Interviewer: The target is a DUF3168 domain-containing protein from Bifidobacterium, possibly just one domain of it.

Target sequence: MTPSFPGADPSDMLFRLLSAALPGVDVGWDMPSGDGPKCLIILSPGTCPTPITQHMTVSLSCYATQPDGSCDWVAAAGMFSDGVRALLSHRKTRPLVDAAIQSGPIRRHDGQLGIDYAYGEVLLTVATR

Starting minibinder: GLSAAEMRALIKSRFPEMLRRFLRRYGIDLKKYSAAQLKEIRDAFEYELVYGGPDDFAAALAKLGIDYNDPDYNAVVEEDFDAFVASQ

Computed backbone of the complex, before any changes:
């Protein structure tokens, strides 16, 4: 199912970029299974503040565990920082017109997995062509 | 490759025509937008110059190997765009 965006779809570029920036991390648009480090990404289309641009928000939810299964906060927050750094250093790479951190890392609790994770959002601006 | 001065001269020689064509193509009236929206329009114009704009300008940038994330490129386009907006 193809998402309906007025702007260009950055999904493949974002996935490749974040996967490359987070070696050994299971990066995905759906919650990865398994016990290894994970980065869940969600892309939310937003408003079009001009006729030729669209805002989108990409969220990163970064999970890392100690050997006993508890949260490894330093690793999770580091994973978030590495992902954001990659996005910001490519803020002008097609189809992005801009990228800026909007929030994070914020320590949150995942009630389903019973573990804390690092969460935050990056505001993307994409071309509508 | 081109120096920053040569890059500035290239951009300035073609800038008014390229910007007017861009604004006409997308029906953009610069007077209608806030400062934040104008920044986005400028960023989209930069994008158009490299990825979807007039072939001779995009070809010149590609031939020079100019990294689109290069701050010297961004600064020249930003300066000329801001001057154009101020002249309106």
């Amino acid at each position: 199912m193809t998402p309906s965006f007025p702007g260009a779809d950055p999904s493949d570029m974002l996935f490749r970029l974040l996967s490359a920036a987070l070696p050994g991390v299971d990066v995905g648009w759906d919650m990865p299974s398994g016990d290894g480090p994970k980065c869940l990404i969600i892309l939310s289309p937003g408003t079009c503040p001009t006729p030729i641009t669209q805002h989108m928000t990409v969220s990163l939810s970064c999970y890392a565990t100690q050997p006993d299964g508890s949260c490894d906060w330093v690793a999770a927050a580091g994973m978030f920082s590495d992902g954001v750094r990659a996005l910001l250093s490519h803020r002008k790479t097609r189809p992005l017109v801009d990228a800026a951190i909007q929030s994070g890392p914020i320590r949150r609790h995942d009630g389903q997995l019973g573990i804390d994770y690092a969460y935050g959002e990056v505001l993307l601006t994409v071309a509508t062509r | 490759g081109l120096s920053a001065a040569e890059m500035r001269a290239l951009i300035k020689s073609r800038f008014p025509e390229m910007l007017r064509r861009f604004l006409r193509r997308y029906g953009i009236d610069l007077k209608k937008y806030s400062a934040a929206q104008l920044k986005e329009i400028r960023d989209a114009f930069e994008y158009e110059l490299v990825y979807g704009g007039p072939d001779d300008f995009a070809a010149a940038l590609a031939k020079l190997g100019i990294d689109y994330n290069d701050p010297d490129y961004n600064a020249v386009v930003e300066e000329d765009f801001d001057a154009f907006v101020a002249s309106q």

Designer: Nothing here comes from an assay; every structure and every effect on binding is a model's prediction.

Interviewer: The first mutant is G52I, in a binder loop where Gly52 only grazes the target's Arg129. What happens?

Designer: The modelled interaction is essentially unchanged. Ile52 rests against Arg129, but that extra contact seems to add little, and the starting design remains the parent sequence.

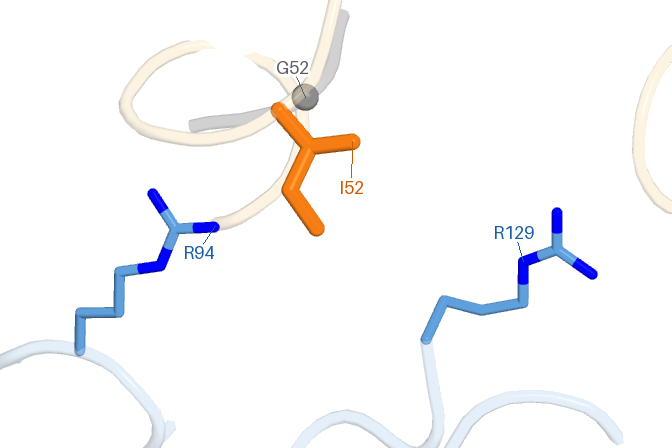
G52I beside target Arg94 and Arg129, with the old side chain gray, the new one orange and target residues blue. Only one of the repeated predictions is pictured each time, with dashes for its possible hydrogen bonds; some don't hold up in repeat predictions, and the text doesn't count them.

Interviewer: In the binder's second helix, Glu40 hydrogen-bonds to the target's Thr53 and His55 and leans on that histidine. What does E40R do?

Designer: It weakens the modelled interaction. Arg40 reaches target Pro49, His55 and Thr125 and forms a salt bridge with Asp98, but the hydrogen bonds vanish, as does binder Glu48's salt bridge to target Arg129. The new contacts apparently fail to repay the losses.

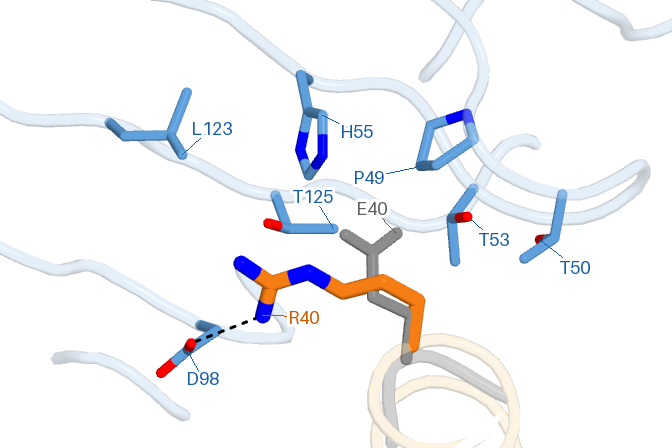
E40R with target Pro49, Thr53, His55, Asp98 and Thr125.

Interviewer: And V76A? Val76, in the binder's fourth helix, has no lasting contact with the target.

Designer: The modelled interaction holds steady. Ala76 makes no lasting contact either, which probably explains the indifference.

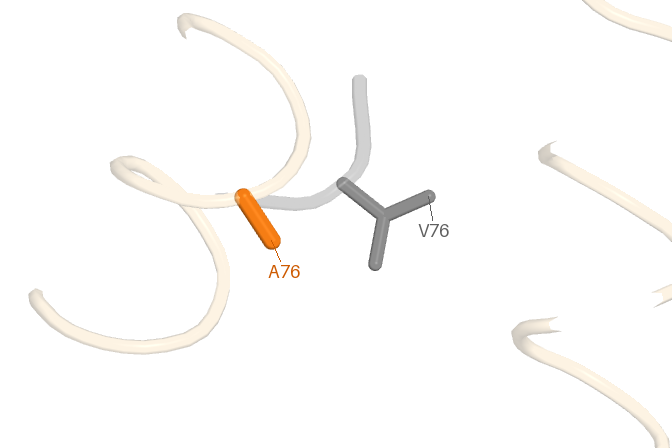
V76A, with no target residue near enough to draw.

Interviewer: Tyr51, in the binder's second helix, lies against target Arg94. How does Y51A fare?

Designer: The modelled interaction gets weaker. Ala51 makes a backbone hydrogen bond to Arg94, but the ring's packing is gone, and a methyl group is probably too small to replace it.

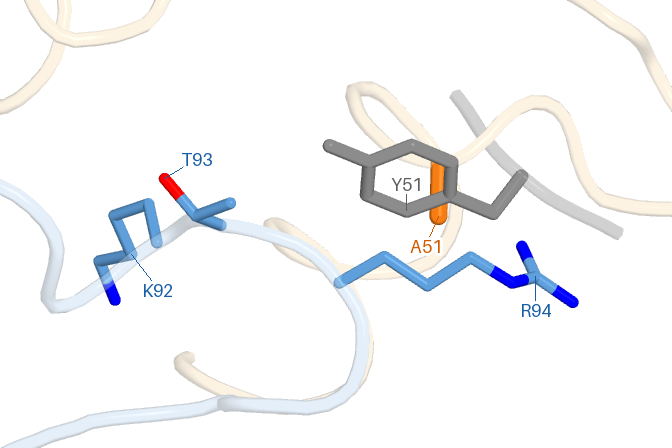
Y51A with target Lys92, Thr93 and Arg94.

Interviewer: The binder's loop residue Asn69 touches target Lys92 and hydrogen-bonds to its backbone. What about N69F?

Designer: There is no real change in the modelled interaction. Phe69 gives up the hydrogen bond yet still contacts Lys92, so the ring's packing may offset the loss. The parent sequence stays as it is.

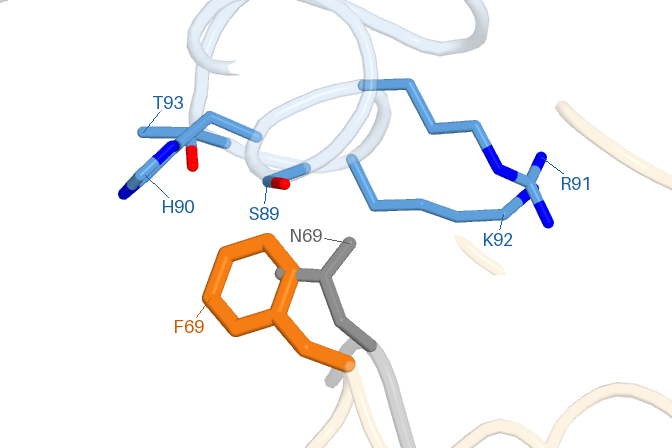
N69F beside the target stretch from Ser89 to Thr93.

Interviewer: E40W replaces the binder glutamate that bonds to target Thr53 and His55. What follows?

Designer: The modelled interaction stays about level, and the substitution is not kept. Trp40 spreads over target Pro49, His55, Asp98 and Thr125, while binder Gln37 loses contact with target Thr50. The broad ring plausibly makes up for the missing hydrogen bonds, but no more.

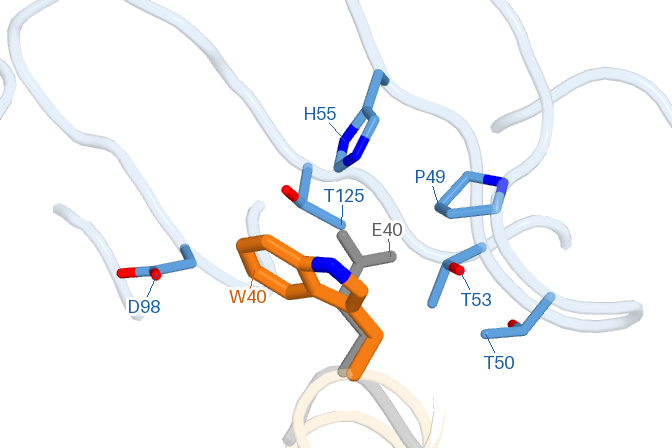
E40W with target Pro49, Thr50, His55, Asp98 and Thr125.

Interviewer: What about E40D, which shortens that same partner of target Thr53 and His55 by one carbon?

Designer: The modelled interaction gets stronger, and this mutant becomes the parent sequence. Asp40 preserves the hydrogen bonds and now sits snugly against Thr53 as well as His55. A shorter, less flexible acid may hold that arrangement more easily. Binder Glu48 again loses its salt bridge to target Arg129, so that pairing looks dispensable.

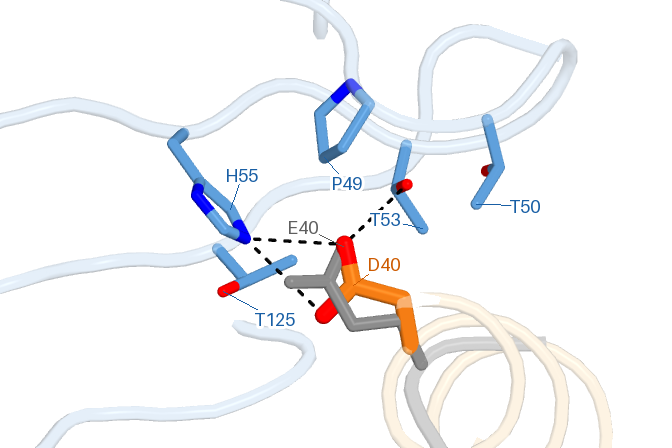
E40D with target Thr53, His55 and their neighbours.

Interviewer: In this parent sequence, binder Tyr51 lies against target Arg94 and hydrogen-bonds to the backbone of Lys92 and Arg94. What does Y51E do?

Designer: The result is a weaker modelled interaction. Glu51 hardly reaches either residue, and binder Asn69 loses contacts with target His90 and Thr93. An acid might seem suited to this basic loop, but charge apparently cannot stand in for the tyrosine's fit.

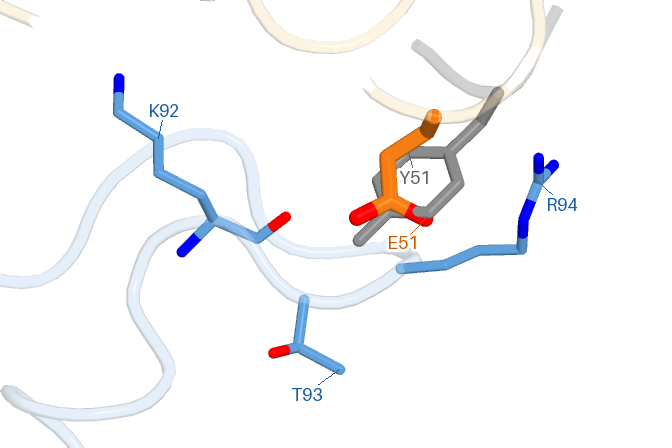
Y51E with target Lys92, Thr93 and Arg94.

Interviewer: Asp43, in the binder's second helix, forms a salt bridge with target Lys92 but also sits near the like-charged Asp98. How does D43V turn out?

Designer: The modelled interaction gets far weaker. No reliable bound arrangement emerges, so there are no new contacts to interpret. Valine cannot form the salt bridge, and its branched side chain suits helices poorly; both could contribute.

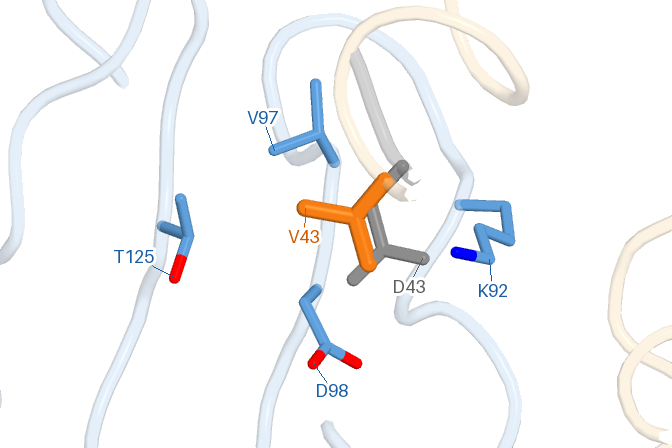
D43V with target Lys92, Val97, Asp98 and Thr125.

Interviewer: In the same helix, binder Gln37 hydrogen-bonds to the backbone of target Pro49 and touches Thr50. And with Q37M?

Designer: The modelled interaction weakens. Met37 rests on Pro49, and binder Tyr33 picks up contact with Thr50. Methionine has no amide to donate a hydrogen bond, which is the likely cost.

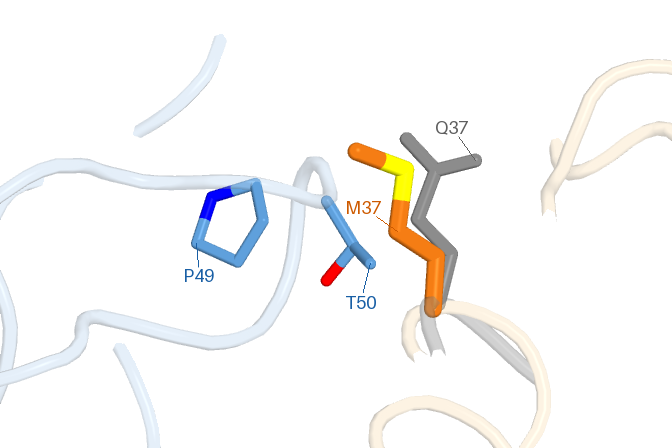
Q37M with target Pro49 and Thr50.

Interviewer: Binder Lys39, also in that helix, forms a salt bridge with target Asp98. What comes of K39L?

Designer: A weaker modelled interaction. Leu39 finds no stable contact with the target, suggesting that the lysine's reach and positive charge are what make this position useful.

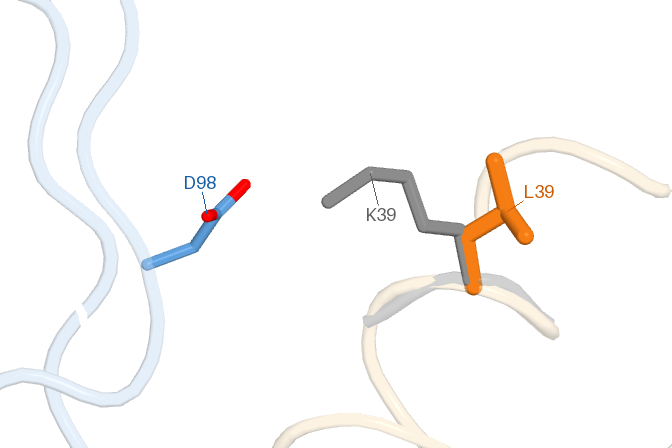
K39L with target Asp98.

Interviewer: Y51I changes the binder tyrosine that meets target Lys92 and Arg94. What is the effect?

Designer: The modelled interaction comes out much the same, so Tyr51 stays. Ile51 only brushes those residues, but its surroundings shift. Binder Asp43 and Val50 gain contacts with Lys92, while Asn69 trades its contact with target His90 and its bonds to the Arg91 and Lys92 backbone for a bond to the Ser89 backbone. That rearrangement may compensate for the missing ring.

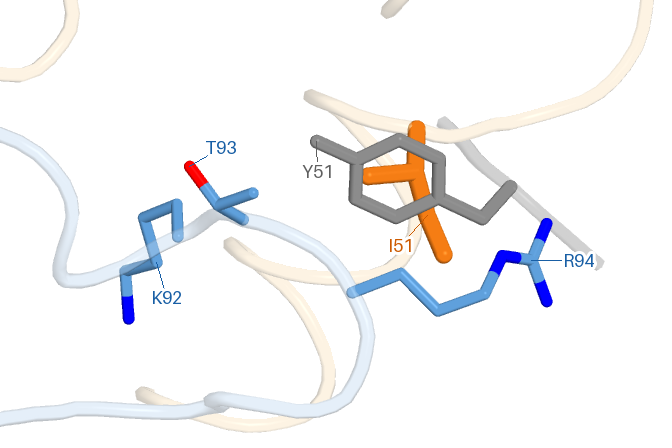
Y51I with target Lys92, Thr93 and Arg94.

Interviewer: How about D43A, at the binder aspartate that pairs with target Lys92 near Asp98?

Designer: Here the modelled interaction gets weaker. Ala43 touches target Val97, but the Lys92 salt bridge is gone, and so is the one between binder Lys39 and Asp98. Since alanine suits helices, this suggests that the charge itself matters, outweighing any repulsion from Asp98.

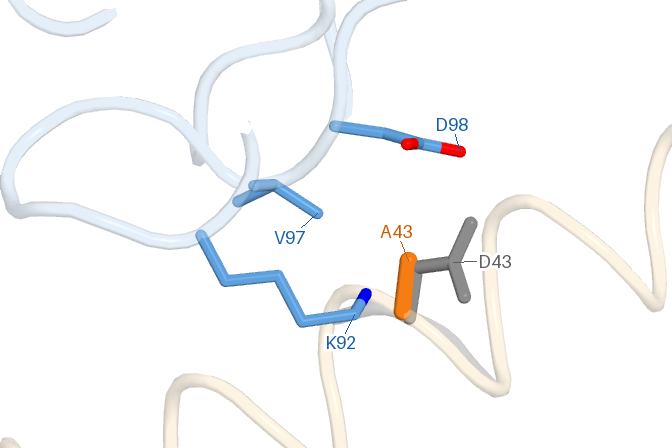
D43A with target Lys92, Val97 and Asp98.

Interviewer: Binder Asn69 now touches target His90 and Lys92, and hydrogen-bonds to Thr93 and the backbone of Arg91 and Lys92. What does N69Q do?

Designer: It makes the modelled interaction weaker, even though binder Glu48 regains its salt bridge to target Arg129. Gln69 scarcely meets Lys92. The extra carbon probably pushes the amide out of register, and glutamine lacks the ring that may have compensated in Phe69.

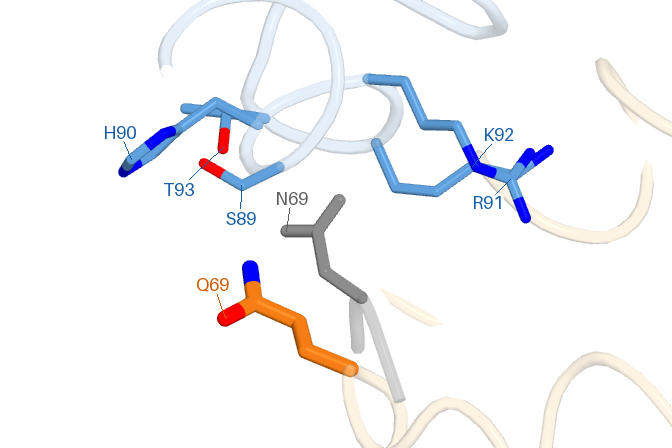
N69Q beside the target stretch from Ser89 to Thr93.

Interviewer: Tyr47, in the binder's second helix, lies across target Arg94, Pro95, Leu96, Val97 and Ala127. What happens with Y47W?

Designer: The modelled interaction loses strength. Trp47 retains Arg94, Val97 and Ala127 but lets go of Pro95 and Leu96. The larger ring presumably cannot settle as closely into this surface.

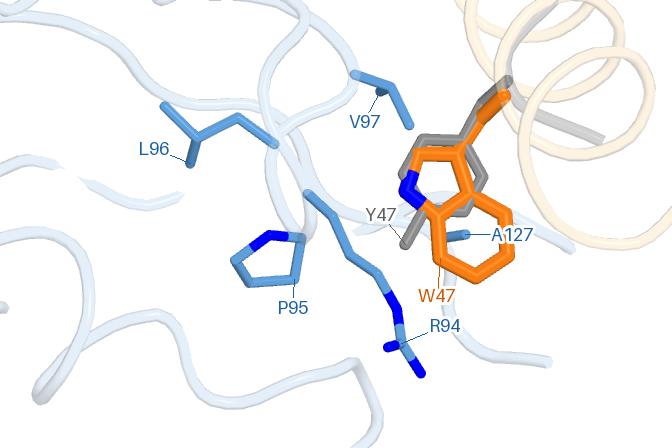
Y47W with target Arg94, Pro95, Leu96, Val97 and Ala127.

Interviewer: And Y51M, in place of the binder tyrosine that lies on target Arg94 and bonds to the backbone there and at Lys92?

Designer: This mutant has a weaker modelled interaction. Met51 keeps the packing and its own backbone hydrogen bond to Arg94, but loses the tyrosine's other bonds to that loop. Those may matter, although isoleucine manages without them, so the contacts explain this position only in part.

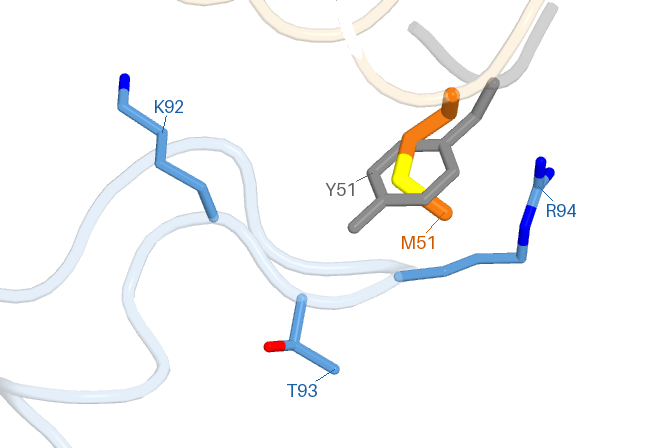
Y51M with target Lys92, Thr93 and Arg94.

Interviewer: Q37H swaps the binder glutamine that bonds to the target's Pro49 backbone and touches Thr50. How does it do?

Designer: The modelled interaction gets weaker. His37 touches Pro49 without a hydrogen bond, and binder Tyr33 shifts from target Pro51 to Thr50. Histidine can donate such bonds, but its ring apparently lacks the right reach or angle here.

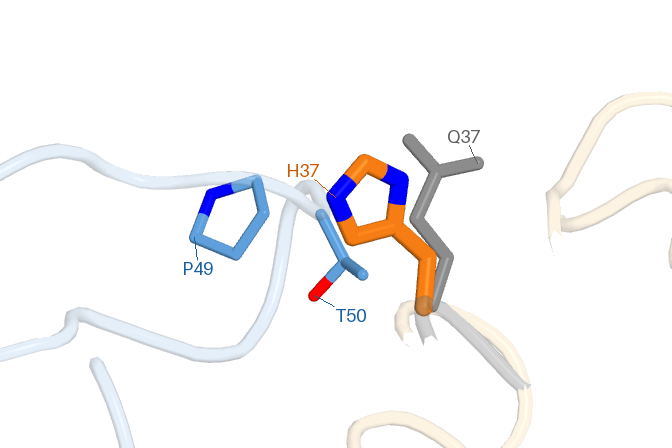
Q37H with target Pro49 and Thr50.

Interviewer: Tyr68, in a binder loop, rests against target Lys92. What about Y68A?

Designer: The modelled interaction grows stronger, making this mutant the new parent sequence. Ala68 still touches Lys92, so the contacts do not explain the gain. Perhaps less bulk lets the loop settle more comfortably beside the lysine.

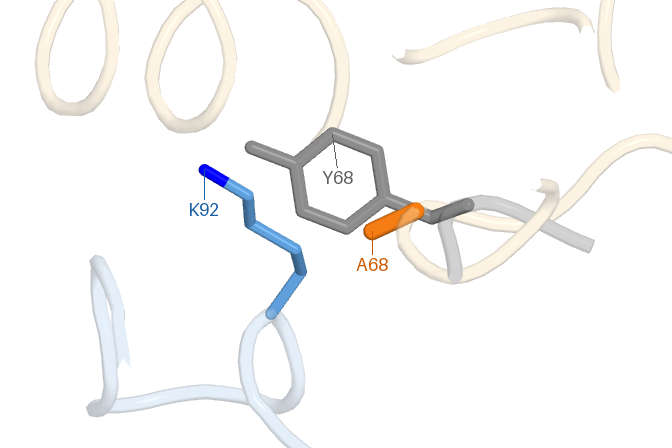
Y68A with target Lys92.

Interviewer: With Ala68 in place, binder Tyr51 still lies on target Arg94 and bonds to the Lys92 and Arg94 backbone. What does Y51E do in this setting?

Designer: Once more the modelled interaction weakens. Glu51 now touches Arg94 and forms a salt bridge with it, but the bonds to the backbone disappear and binder Tyr47 loses contact with target Leu96. Even a formed charge pair seems a poor trade for the tyrosine.

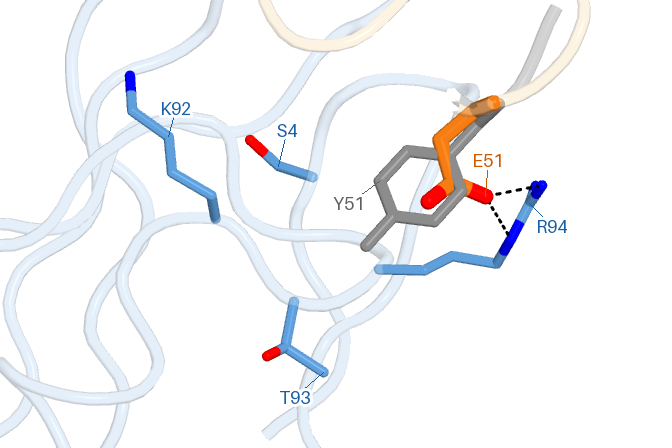
Y51E with target Ser4, Lys92, Thr93 and Arg94.

Interviewer: Which design comes out best overall?

Designer: The one carrying E40D and Y68A. Its modelled interaction is far stronger than the starting design's, and its interface is predicted with confidence.

Final sequence: GLSAAEMRALIKSRFPEMLRRFLRRYGIDLKKYSAAQLKDIRDAFEYELVYGGPDDFAAALAKLGIDANDPDYNAVVEEDFDAFVASQ

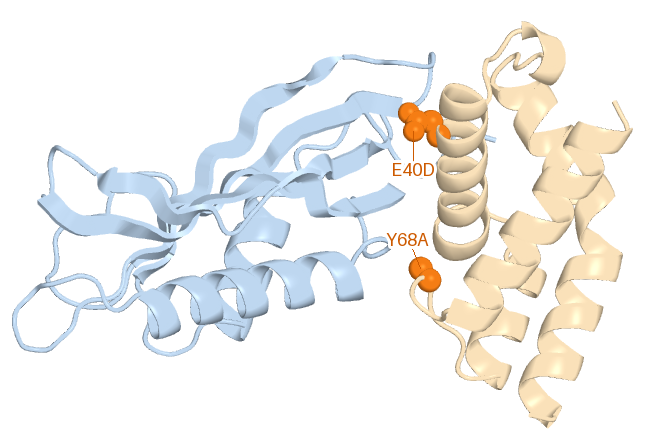
The whole final complex, with the target pale blue, the binder pale orange and the side chains that differ from the start as orange spheres.

Interviewer: So what does this target want from a binder?

Designer: The predictions favor a helix with well-matched polar side chains: Gln37 for the target's Pro49 backbone, Lys39 for its Asp98, a short acid at 40 for its Thr53 and His55, and Asp43 for its Lys92. Further along, they favor tyrosine at binder position 47, across target Arg94 to Val97, and at 51, where only isoleucine keeps pace. In the binder loop beside target Lys92, they favor a small residue at 68, with Asn69 bonding to the target's backbone.

Binder Phe22, Tyr26, Ile28 and Ala44 also cover target Ile52, and Glu46 pairs with target Lys92, though no mutant tests them.

The predictions argue against removing the binder's charges at 39 and 43, above all with valine at 43. They also disfavor methionine or histidine at 37, arginine at 40, tryptophan at 47, glutamine at 69, and alanine, methionine or glutamate at 51. Neither added bulk nor a new salt bridge improves the modelled interaction in these mutants; a close fit appears to count for more.